# Side-chain replacements in a nanobody against a DUF6310 domain-containing protein

The target is a DUF6310 domain-containing protein from Archangiaceae: MGPTEVSERERRPECKPRRVPPKGGNKLHNTCADGIKFNAYRGANALVNGKAFDALQVVAGVLWEVKTDNYDSYPLELQDIVVRKHVRDFLFERELARACGFDFRVGVRSAAHKKALEYAEPALENLIVVMDWC

The starting nanobody, numbered sequentially rather than by an antibody scheme: DVQLVESGGGLVQPGGSLRLSCAASGFTFRNSVMGWFRQAPGKEREFIGAIMPRFGWIWYAYSEKGRFTISRDNSKNTLYLQMNSLRPEDTAVYYCAARVLSRRSGKYLVYWGQGTLVTVSS

A model of the two together, with the target as the first chain:
């Protein structure tokens, strides 16, 4: 993130992260999100550019989404539906984050889920992290 | 080479105040996101707060609720943490961090100082 990106983030009020209550999520989701090291918004979501993200590493400048889908157990038809939805959502969410000068990451529970996303959309290749801690 | 050196730690009584400094070199200080973290004995390092370059947007961890103030002095390449109303549970090693473009990797990386110990005890 260069000086220009940081300056744009500071100038646009929608890009200033705001702490908002977590929306949805179960115990597993919250445990996985809490395991993201240096998350500045533990127990909350970070509202940036109209989207409530699950975590924010403020110094690193990384916004996170956490998916706790039990993907490996899904029938093949459901796996395809979930992957297509996730690809669409993550590309949009990445653009919301990038417009404010943030990097974007997605946490998933399994290597199979990560591989399926990357196969369906190569642009996601460096965005998906398997959350070993959950 | 990026260097961050914390100072100003020490022993302080409950209710007291302390100002920590983080002297920075090897990068363009005024353009970098910087922050403070701490690590209490037996605990994981935790976020305290961060300050953006230019215009000075500041974020604080919810748990400290206005006892700590972050500032920076670009003329001295120094980040500060003012801590007031200190409690024994604030005892920790305090670290500064900076987000800097690494010339070696071409990517932004977070660099850490060595830390300064703060002990709050009567």
């Amino acid at each position: 993130m260069g000086p220009t990106e940081v300056s744009e983030r500071e100038r646009r009020p929608e890009c200033k992260p705001r702490r908002v209550p977590p929306k949805g999520g179960n115990k597993l989701h919250n445990t996985c999100a809490d395991g993201i090291k240096f998350n500045a918004y533990r127990g909350a979501n970070a509202l940036v550019n109209g989207k409530a993200f699950d975590a924010l590493q403020v110094v690193a400048g990384v916004l996170w989404e956490v998916k706790t889908d039990n993907y490996d157990s899904y029938p093949l038809e459901l796996q395809d539906i979930v992957v297509r939805k996730h690809v669409r959502d993550f590309l949009f969410e990445r653009e919301l984050a990038r417009a404010c000068g943030f990097d974007f990451r997605v946490g998933v529970r399994s290597a199979a889920h990560k591989k399926a996303l990357e196969y369906a959309e190569p642009a996601l290749e460096n965005l998906i992290v398997v959350m070993d801690w959950c | 080479d990026v260097q961050l050196v914390e100072s100003g730690g020490g022993l302080v009584q409950p209710g007291g105040s302390l100002r920590l400094s983080c002297a920075a070199s090897g990068f363009t200080f005024r353009n970098s996101v910087m922050g403070w973290f701490r690590q209490a004995p037996g605990k994981e390092r935790e976020f305290i707060g961060a300050i953006m370059p230019r215009f000075g947007w500041i974020w604080y961890a919810y748990s400290e609720k206005g006892r700590f103030t972050i500032s920076r002095d670009n003329s001295k390449n120094t980040l500060y943490l003012q801590m007031n109303s200190l409690r024994p549970e604030d005892t920790a090693v305090y670290y500064c961090a900076a987000r800097v473009l690494s010339r070696r990797s071409g990517k932004y990386l977070v660099y850490w100082g060595q830390g300064t110990l703060v002990t709050v005890s009567s």

All structures and binding effects here are computed, not measured.

## Trp57His

Checked in silico, Trp57His looks like a binder downgrade. In the nanobody's CDR2, Trp57 rests against target Glu10 and Lys16, whereas the histidine variant has no reliable pose. The smaller ring probably covers too little of those long side chains. The starting design remains the template, meaning the best so far and the basis for each new variant.

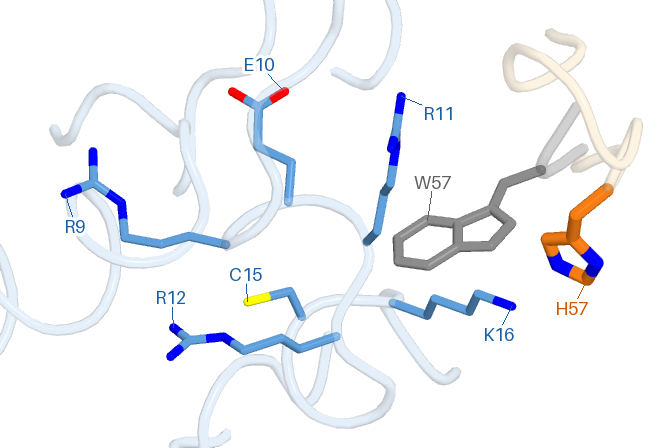
Trp57His, with the old side chain gray, the new one orange, and target Arg9, Glu10, Arg11, Arg12, Cys15 and Lys16 blue. The close-ups each come from a single predicted structure, whose polar contacts are dashed; the text counts only contacts that most of the models share.

## Trp59Met

Bottom line on Trp59Met: improved predicted binding. This CDR2 tryptophan touches target Pro17 and hydrogen-bonds to its backbone and to target Tyr41. Methionine gives up both bonds but keeps the Pro17 contact and reaches target Val58, suggesting that a flexible hydrophobic fit is worth more here. This variant becomes the template.

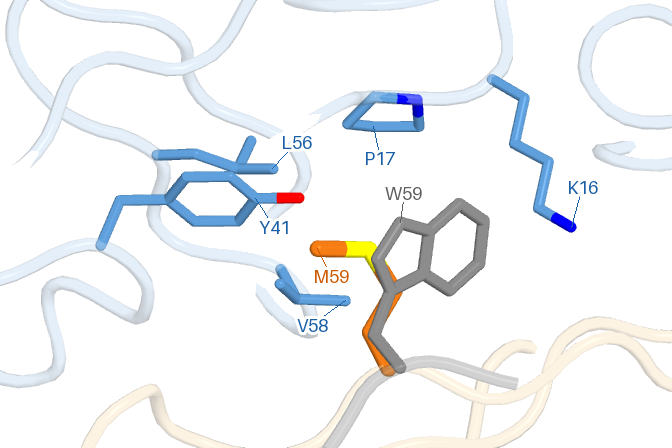
Trp59Met beside target Lys16, Pro17, Tyr41, Leu56 and Val58.

## Phe55Lys

Judged against the template, the Phe55Lys variant's modelled hold is firmer. Phe55, in CDR2, lies against target Glu10 and hydrogen-bonds to it through its own backbone, while lysine finds no lasting partner. However, binder Arg54 no longer sits close to target Arg11, so the gain may come from reduced charge repulsion. Lys55 joins Met59 in the template.

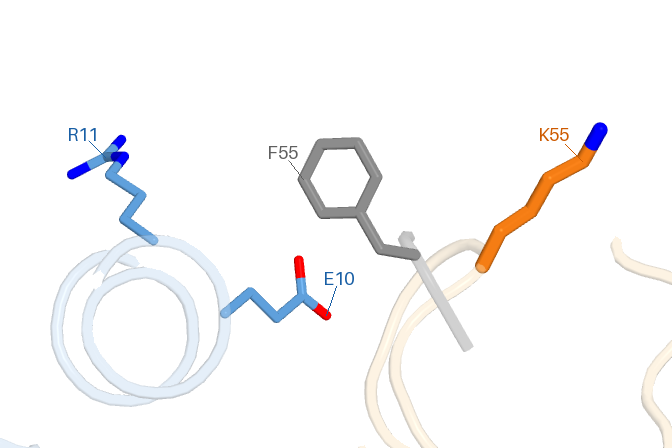
Phe55Lys with target Glu10 and Arg11.

## Trp57Leu

The expected effect of Trp57Leu on affinity is strongly detrimental. In this template, Trp57 hydrogen-bonds to the backbone of target Arg9 and leans on target Lys16 and Pro17. Leucine has neither the broad ring nor its NH donor, which may be why no convincing pose emerges.

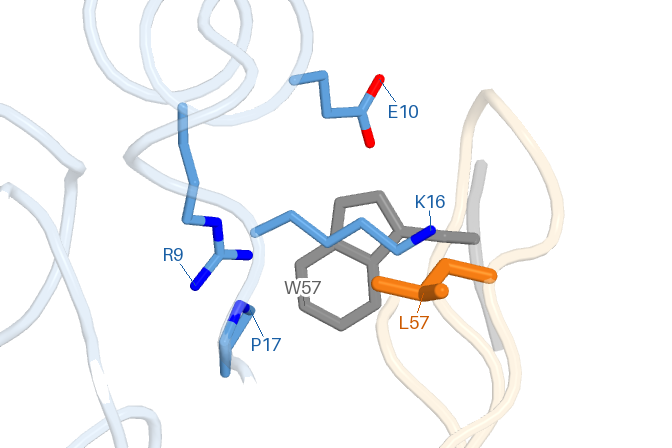
Trp57Leu near target Arg9, Glu10, Lys16 and Pro17.

## Arg99Gln

In silico, Arg99Gln looks like a major downgrade. Despite nearby target Arg9, this CDR3 arginine forms a salt bridge with target Glu5, contacts target Val59 and Ala60, and hydrogen-bonds to the latter's backbone. The glutamine variant cannot be placed confidently, plausibly because both charge and reach are lost.

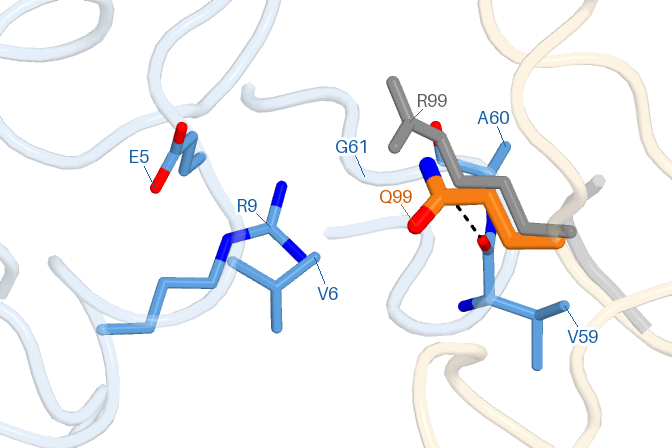
Arg99Gln among target Glu5, Val6, Arg9, Val59, Ala60 and Gly61.

## Asn31Asp

Bottom line on Asn31Asp: predicted binding is essentially unaffected. Neither side chain at this CDR1 position engages the target steadily, so the added negative charge seems to have no partner. The template keeps Asn31.

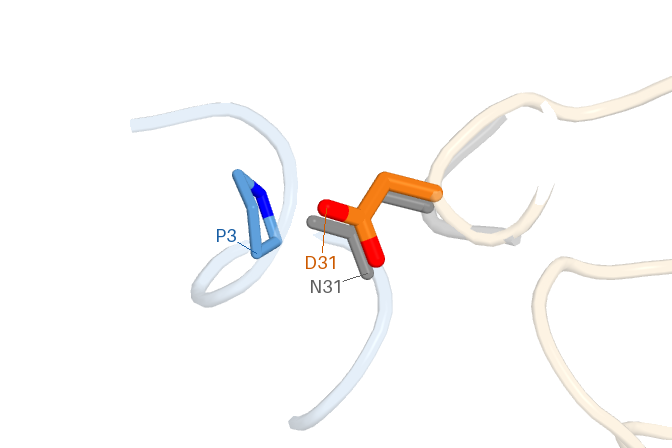
Asn31Asp with target Pro3.

## Val33Thr

Against the template, the Val33Thr variant's computed hold is neither firmer nor looser. Val33, in CDR1, only grazes target Arg9, Val58 and Val59, and the similarly shaped threonine still brushes both valines. Binder Phe47 loses its contact with target Phe38 at no evident cost. Val33 stays.

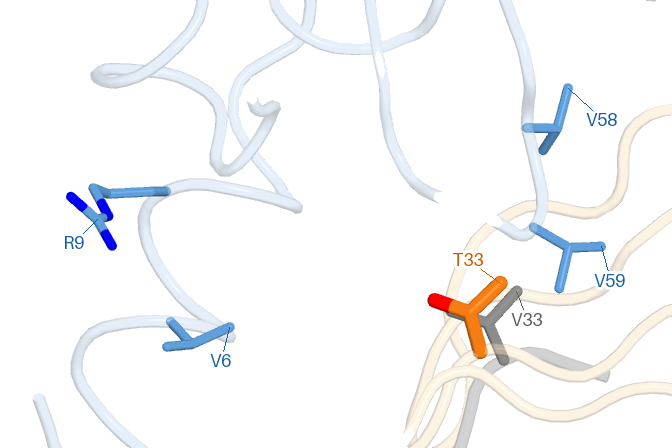
Val33Thr near target Val6, Arg9, Val58 and Val59.

## Pro53Trp

Predicted effect of Pro53Trp on affinity: beneficial. The CDR2 proline contacts target Val6, while tryptophan lies against target Arg11 and Phe102 in a shifted pose. Binder Val33 and Met52 both gain packing against target Val58, and Met52 also picks up target Pro17 as binder Trp57 lets it go.

An indole suits both an arginine's flat end and an aromatic neighbour, though the wider repacking may contribute too. Trp53 enters the template.

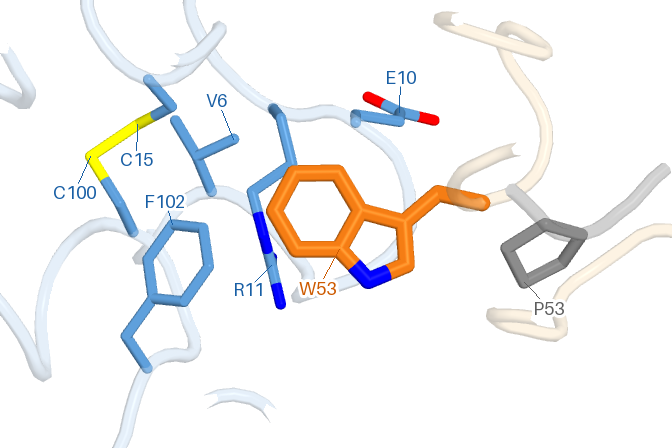
Pro53Trp among target Val6, Glu10, Arg11, Cys15, Cys100 and Phe102.

## Met34Val

Checked computationally, Met34Val looks like a downgrade. Either side chain at this CDR1 position hardly reaches target Val59. Binder Val33 gains contact with that valine, but binder Met52 loses target Val58, and binder Trp53 loses target Arg11 and Phe102. Position 34 usually faces a nanobody's core, so methionine may be supporting the loops from beneath.

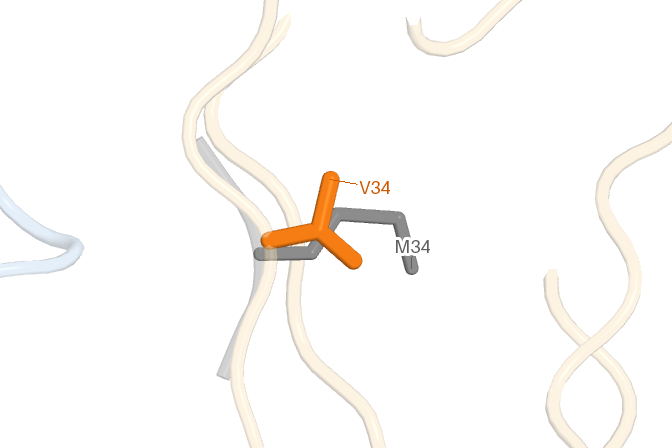
Met34Val, with no target residue close enough to draw.

## Met34Leu

Bottom line on Met34Leu: much poorer predicted binding. Leucine loses even the marginal touch on target Val59. Binder Val33 gains that contact and binder Lys55 bonds to the backbone of target Glu10, but binder Met52 leaves target Pro17 and Val58, and binder Trp53 leaves target Arg11. Hydrophobicity alone apparently cannot substitute for methionine's shape, and Met34 stays.

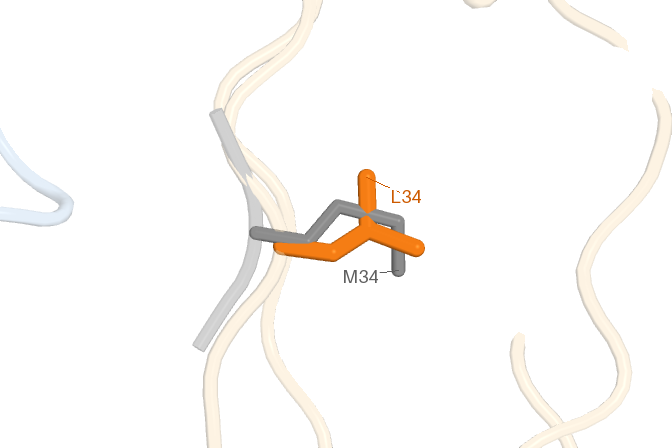
Met34Leu, with no target residue within drawing range.

## Asn31Gln

Judged against the template, the Asn31Gln variant's modelled hold is about the same. Asparagine has no steady partner, and the longer glutamine just skims target Glu8, presumably too lightly to matter.

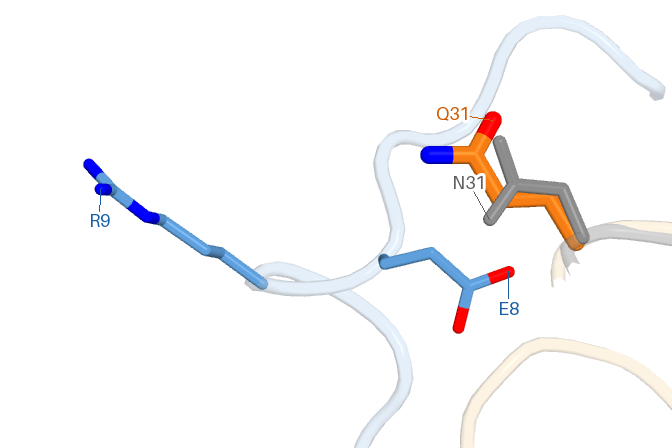
Asn31Gln near target Glu8 and Arg9.

## Asn31Arg

Effect of Asn31Arg on affinity: none expected. Unlike the unengaged asparagine, arginine brings a like charge near target Arg11, whose backbone gains a hydrogen bond from binder Arg54. Two template links disappear: the backbone bond between binder Tyr62 and target Ala40, and the salt bridge between binder Arg99 and target Asp103. These contacts do not readily explain the neutral result. Asn31 stays.

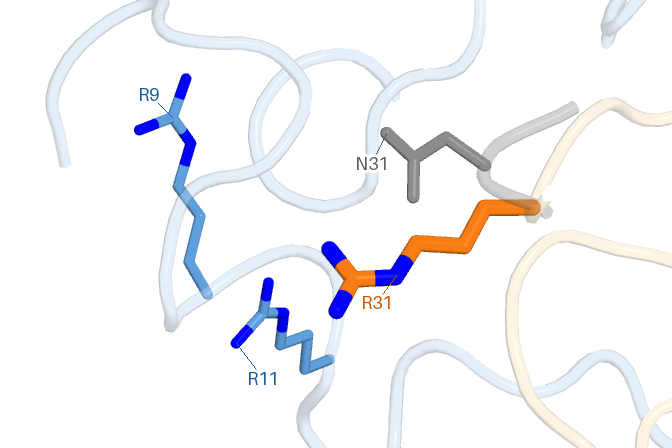
Asn31Arg near target Arg9 and Arg11.

## Ala98His

Run in silico, Ala98His looks like a severe downgrade. Both residues, at the base of CDR3, only graze target Val59. Elsewhere, binder Val33, Tyr62 and Arg99 lose their respective links to target Val58, Ala40 and Asp103. The bulkier ring probably disturbs its neighbours while adding no useful contact.

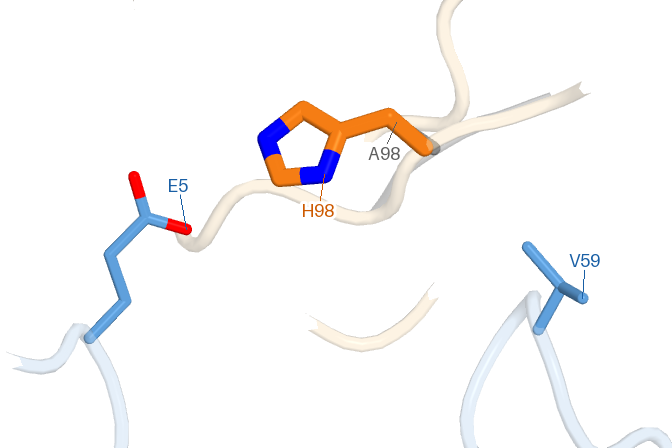
Ala98His with target Glu5 and Val59.

## Gly35Val

Bottom line on Gly35Val: far poorer computed binding. Valine does press on target Val59, which the CDR1 glycine scarcely meets, but the pose moves. Binder Arg54 and Gly56 gain contacts with target Arg11 and Lys16 respectively, while binder Val33 and Met52 lose target Val58 and binder Phe47 loses target Phe38. Glycine seems to leave the room that the target's valines need.

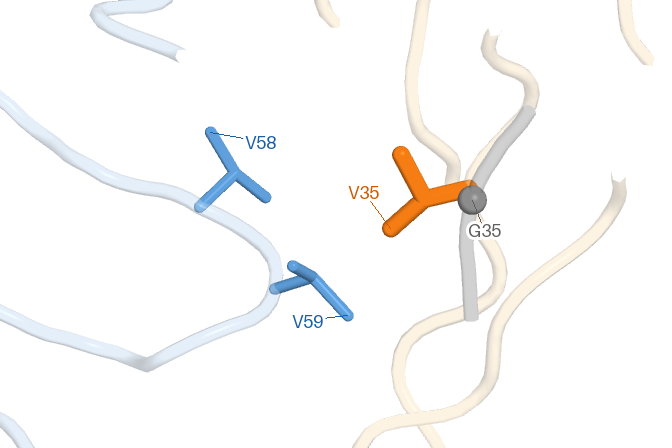
Gly35Val beside target Val58 and Val59.

## Trp57Glu

Compared with the template, the Trp57Glu variant's predicted hold is much looser. Trp57 now spans target Arg11, Cys15 and Lys16. Glutamate keeps only Lys16, although it adds a salt bridge there. Binder Trp53 trades target Arg11 for Glu10 and Pro17, binder Tyr62 loses its bond to target Ala40, and binder Arg99 comes off target Gly61. As with histidine and leucine, the likely problem is lost ring surface.

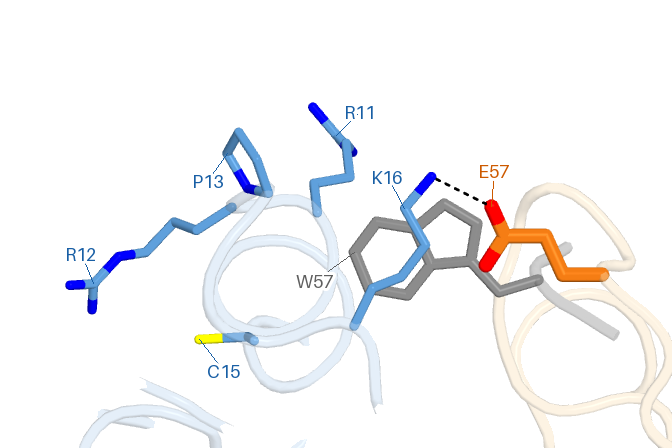
Trp57Glu among target Arg11, Arg12, Pro13, Cys15 and Lys16.

## Arg99Trp

The modelled effect of Arg99Trp on affinity is strongly detrimental. On the target, arginine contacts Val59 and Gly61, bonds to the Ala60 backbone and pairs with Asp103. Tryptophan yields no trustworthy pose. Together with the glutamine variant, this suggests that neither bulk nor polarity replaces a long, positively charged side chain.

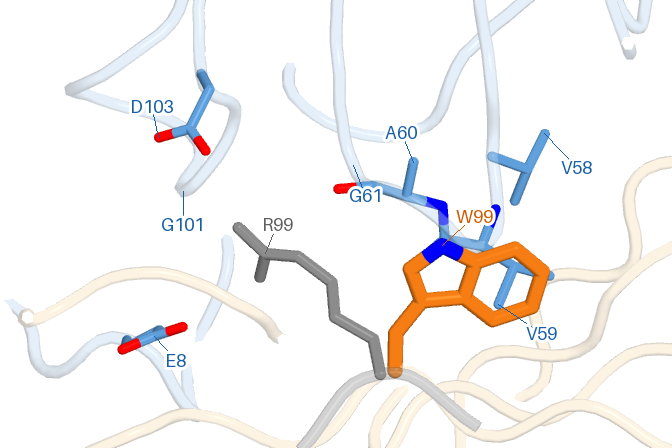
Arg99Trp laid onto the template's pose, with target Glu8, Val58, Val59, Ala60, Gly61, Gly101 and Asp103.

## Trp53Leu

Checked in silico, Trp53Leu looks like a downgrade. Tryptophan reaches target Arg11 and Phe102, whereas leucine settles against nothing. Binder Arg54 again approaches the like-charged target Arg11, binder Met52 loses target Val58, and binder Arg99 loses its bridge to target Asp103. Leucine, like proline, appears too small to span this patch.

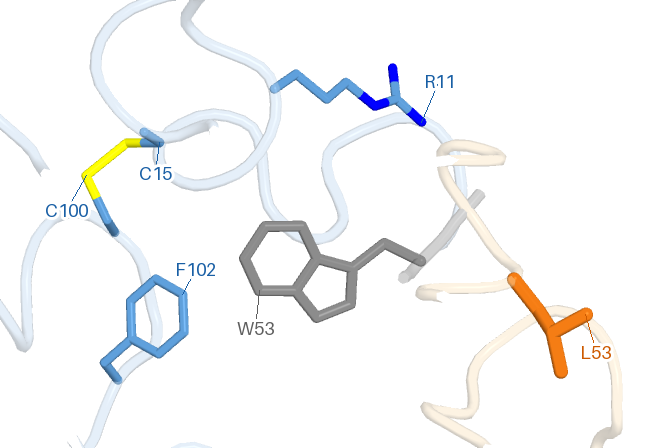
Trp53Leu near target Arg11, Cys15, Cys100 and Phe102.

## Ala98Leu

Bottom line on Ala98Leu: much poorer expected binding. Alanine makes only glancing contact with target Val59, and the leucine variant has no dependable pose to inspect. With polar histidine and nonpolar leucine both costly, limited space is the likeliest explanation.

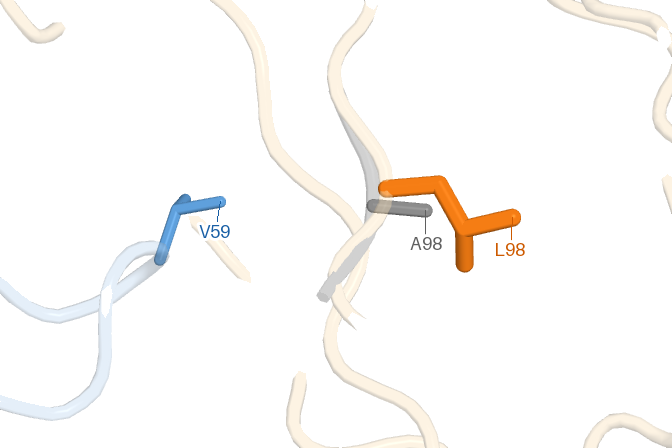
Ala98Leu with target Val59.

## The resulting design and what the predictions favor

The best design overall is Pro53Trp+Phe55Lys+Trp59Met, which has a confidently modelled interface and is predicted to bind far better than the start.

Its sequence: DVQLVESGGGLVQPGGSLRLSCAASGFTFRNSVMGWFRQAPGKEREFIGAIMWRKGWIMYAYSEKGRFTISRDNSKNTLYLQMNSLRPEDTAVYYCAARVLSRRSGKYLVYWGQGTLVTVSS

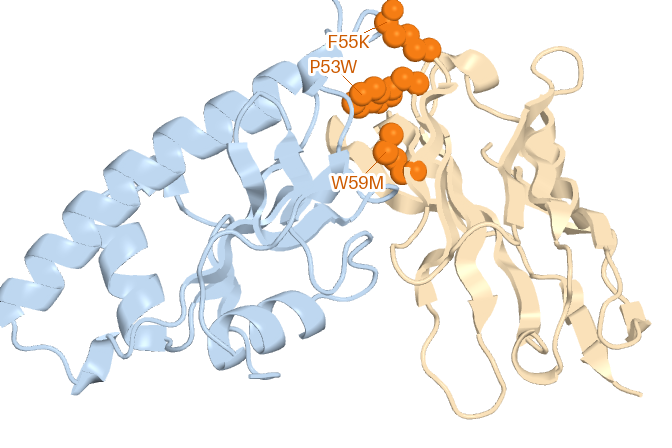
The whole complex, with the target pale blue, the binder pale orange and the Pro53Trp+Phe55Lys+Trp59Met side chains as orange spheres.

The predictions favor hydrophobic cover over target Pro17, Val58 and Phe102, supplied by binder Val33, Met52, Trp53 and Met59. Binder Phe37, Arg45, Phe47, Ala50, Val110 and Trp112 extend the packing across target Phe38, Ala40 and Val58 to Ala60, while binder Tyr62 meets target Arg19, Ala40 and Tyr41. Those positions and Met52 are never varied, so their importance rests on modelled contacts alone.

Among the tested binder positions, the predictions favor tryptophan at 53 and 57 around target Arg11, flexible methionine at 59, and arginine at 99 to reach target Asp103 and the Ala60 backbone. They prefer lysine to phenylalanine at 55, apparently for indirect reasons. Position 31 tolerates every replacement tried, and 33 accepts threonine, although that test precedes the pose shift with Trp53.

They argue against adding bulk at binder Gly35 or Ala98, putting branched side chains in place of Met34, or trading the broad ring of Trp57 for a smaller group, even one that makes a salt bridge.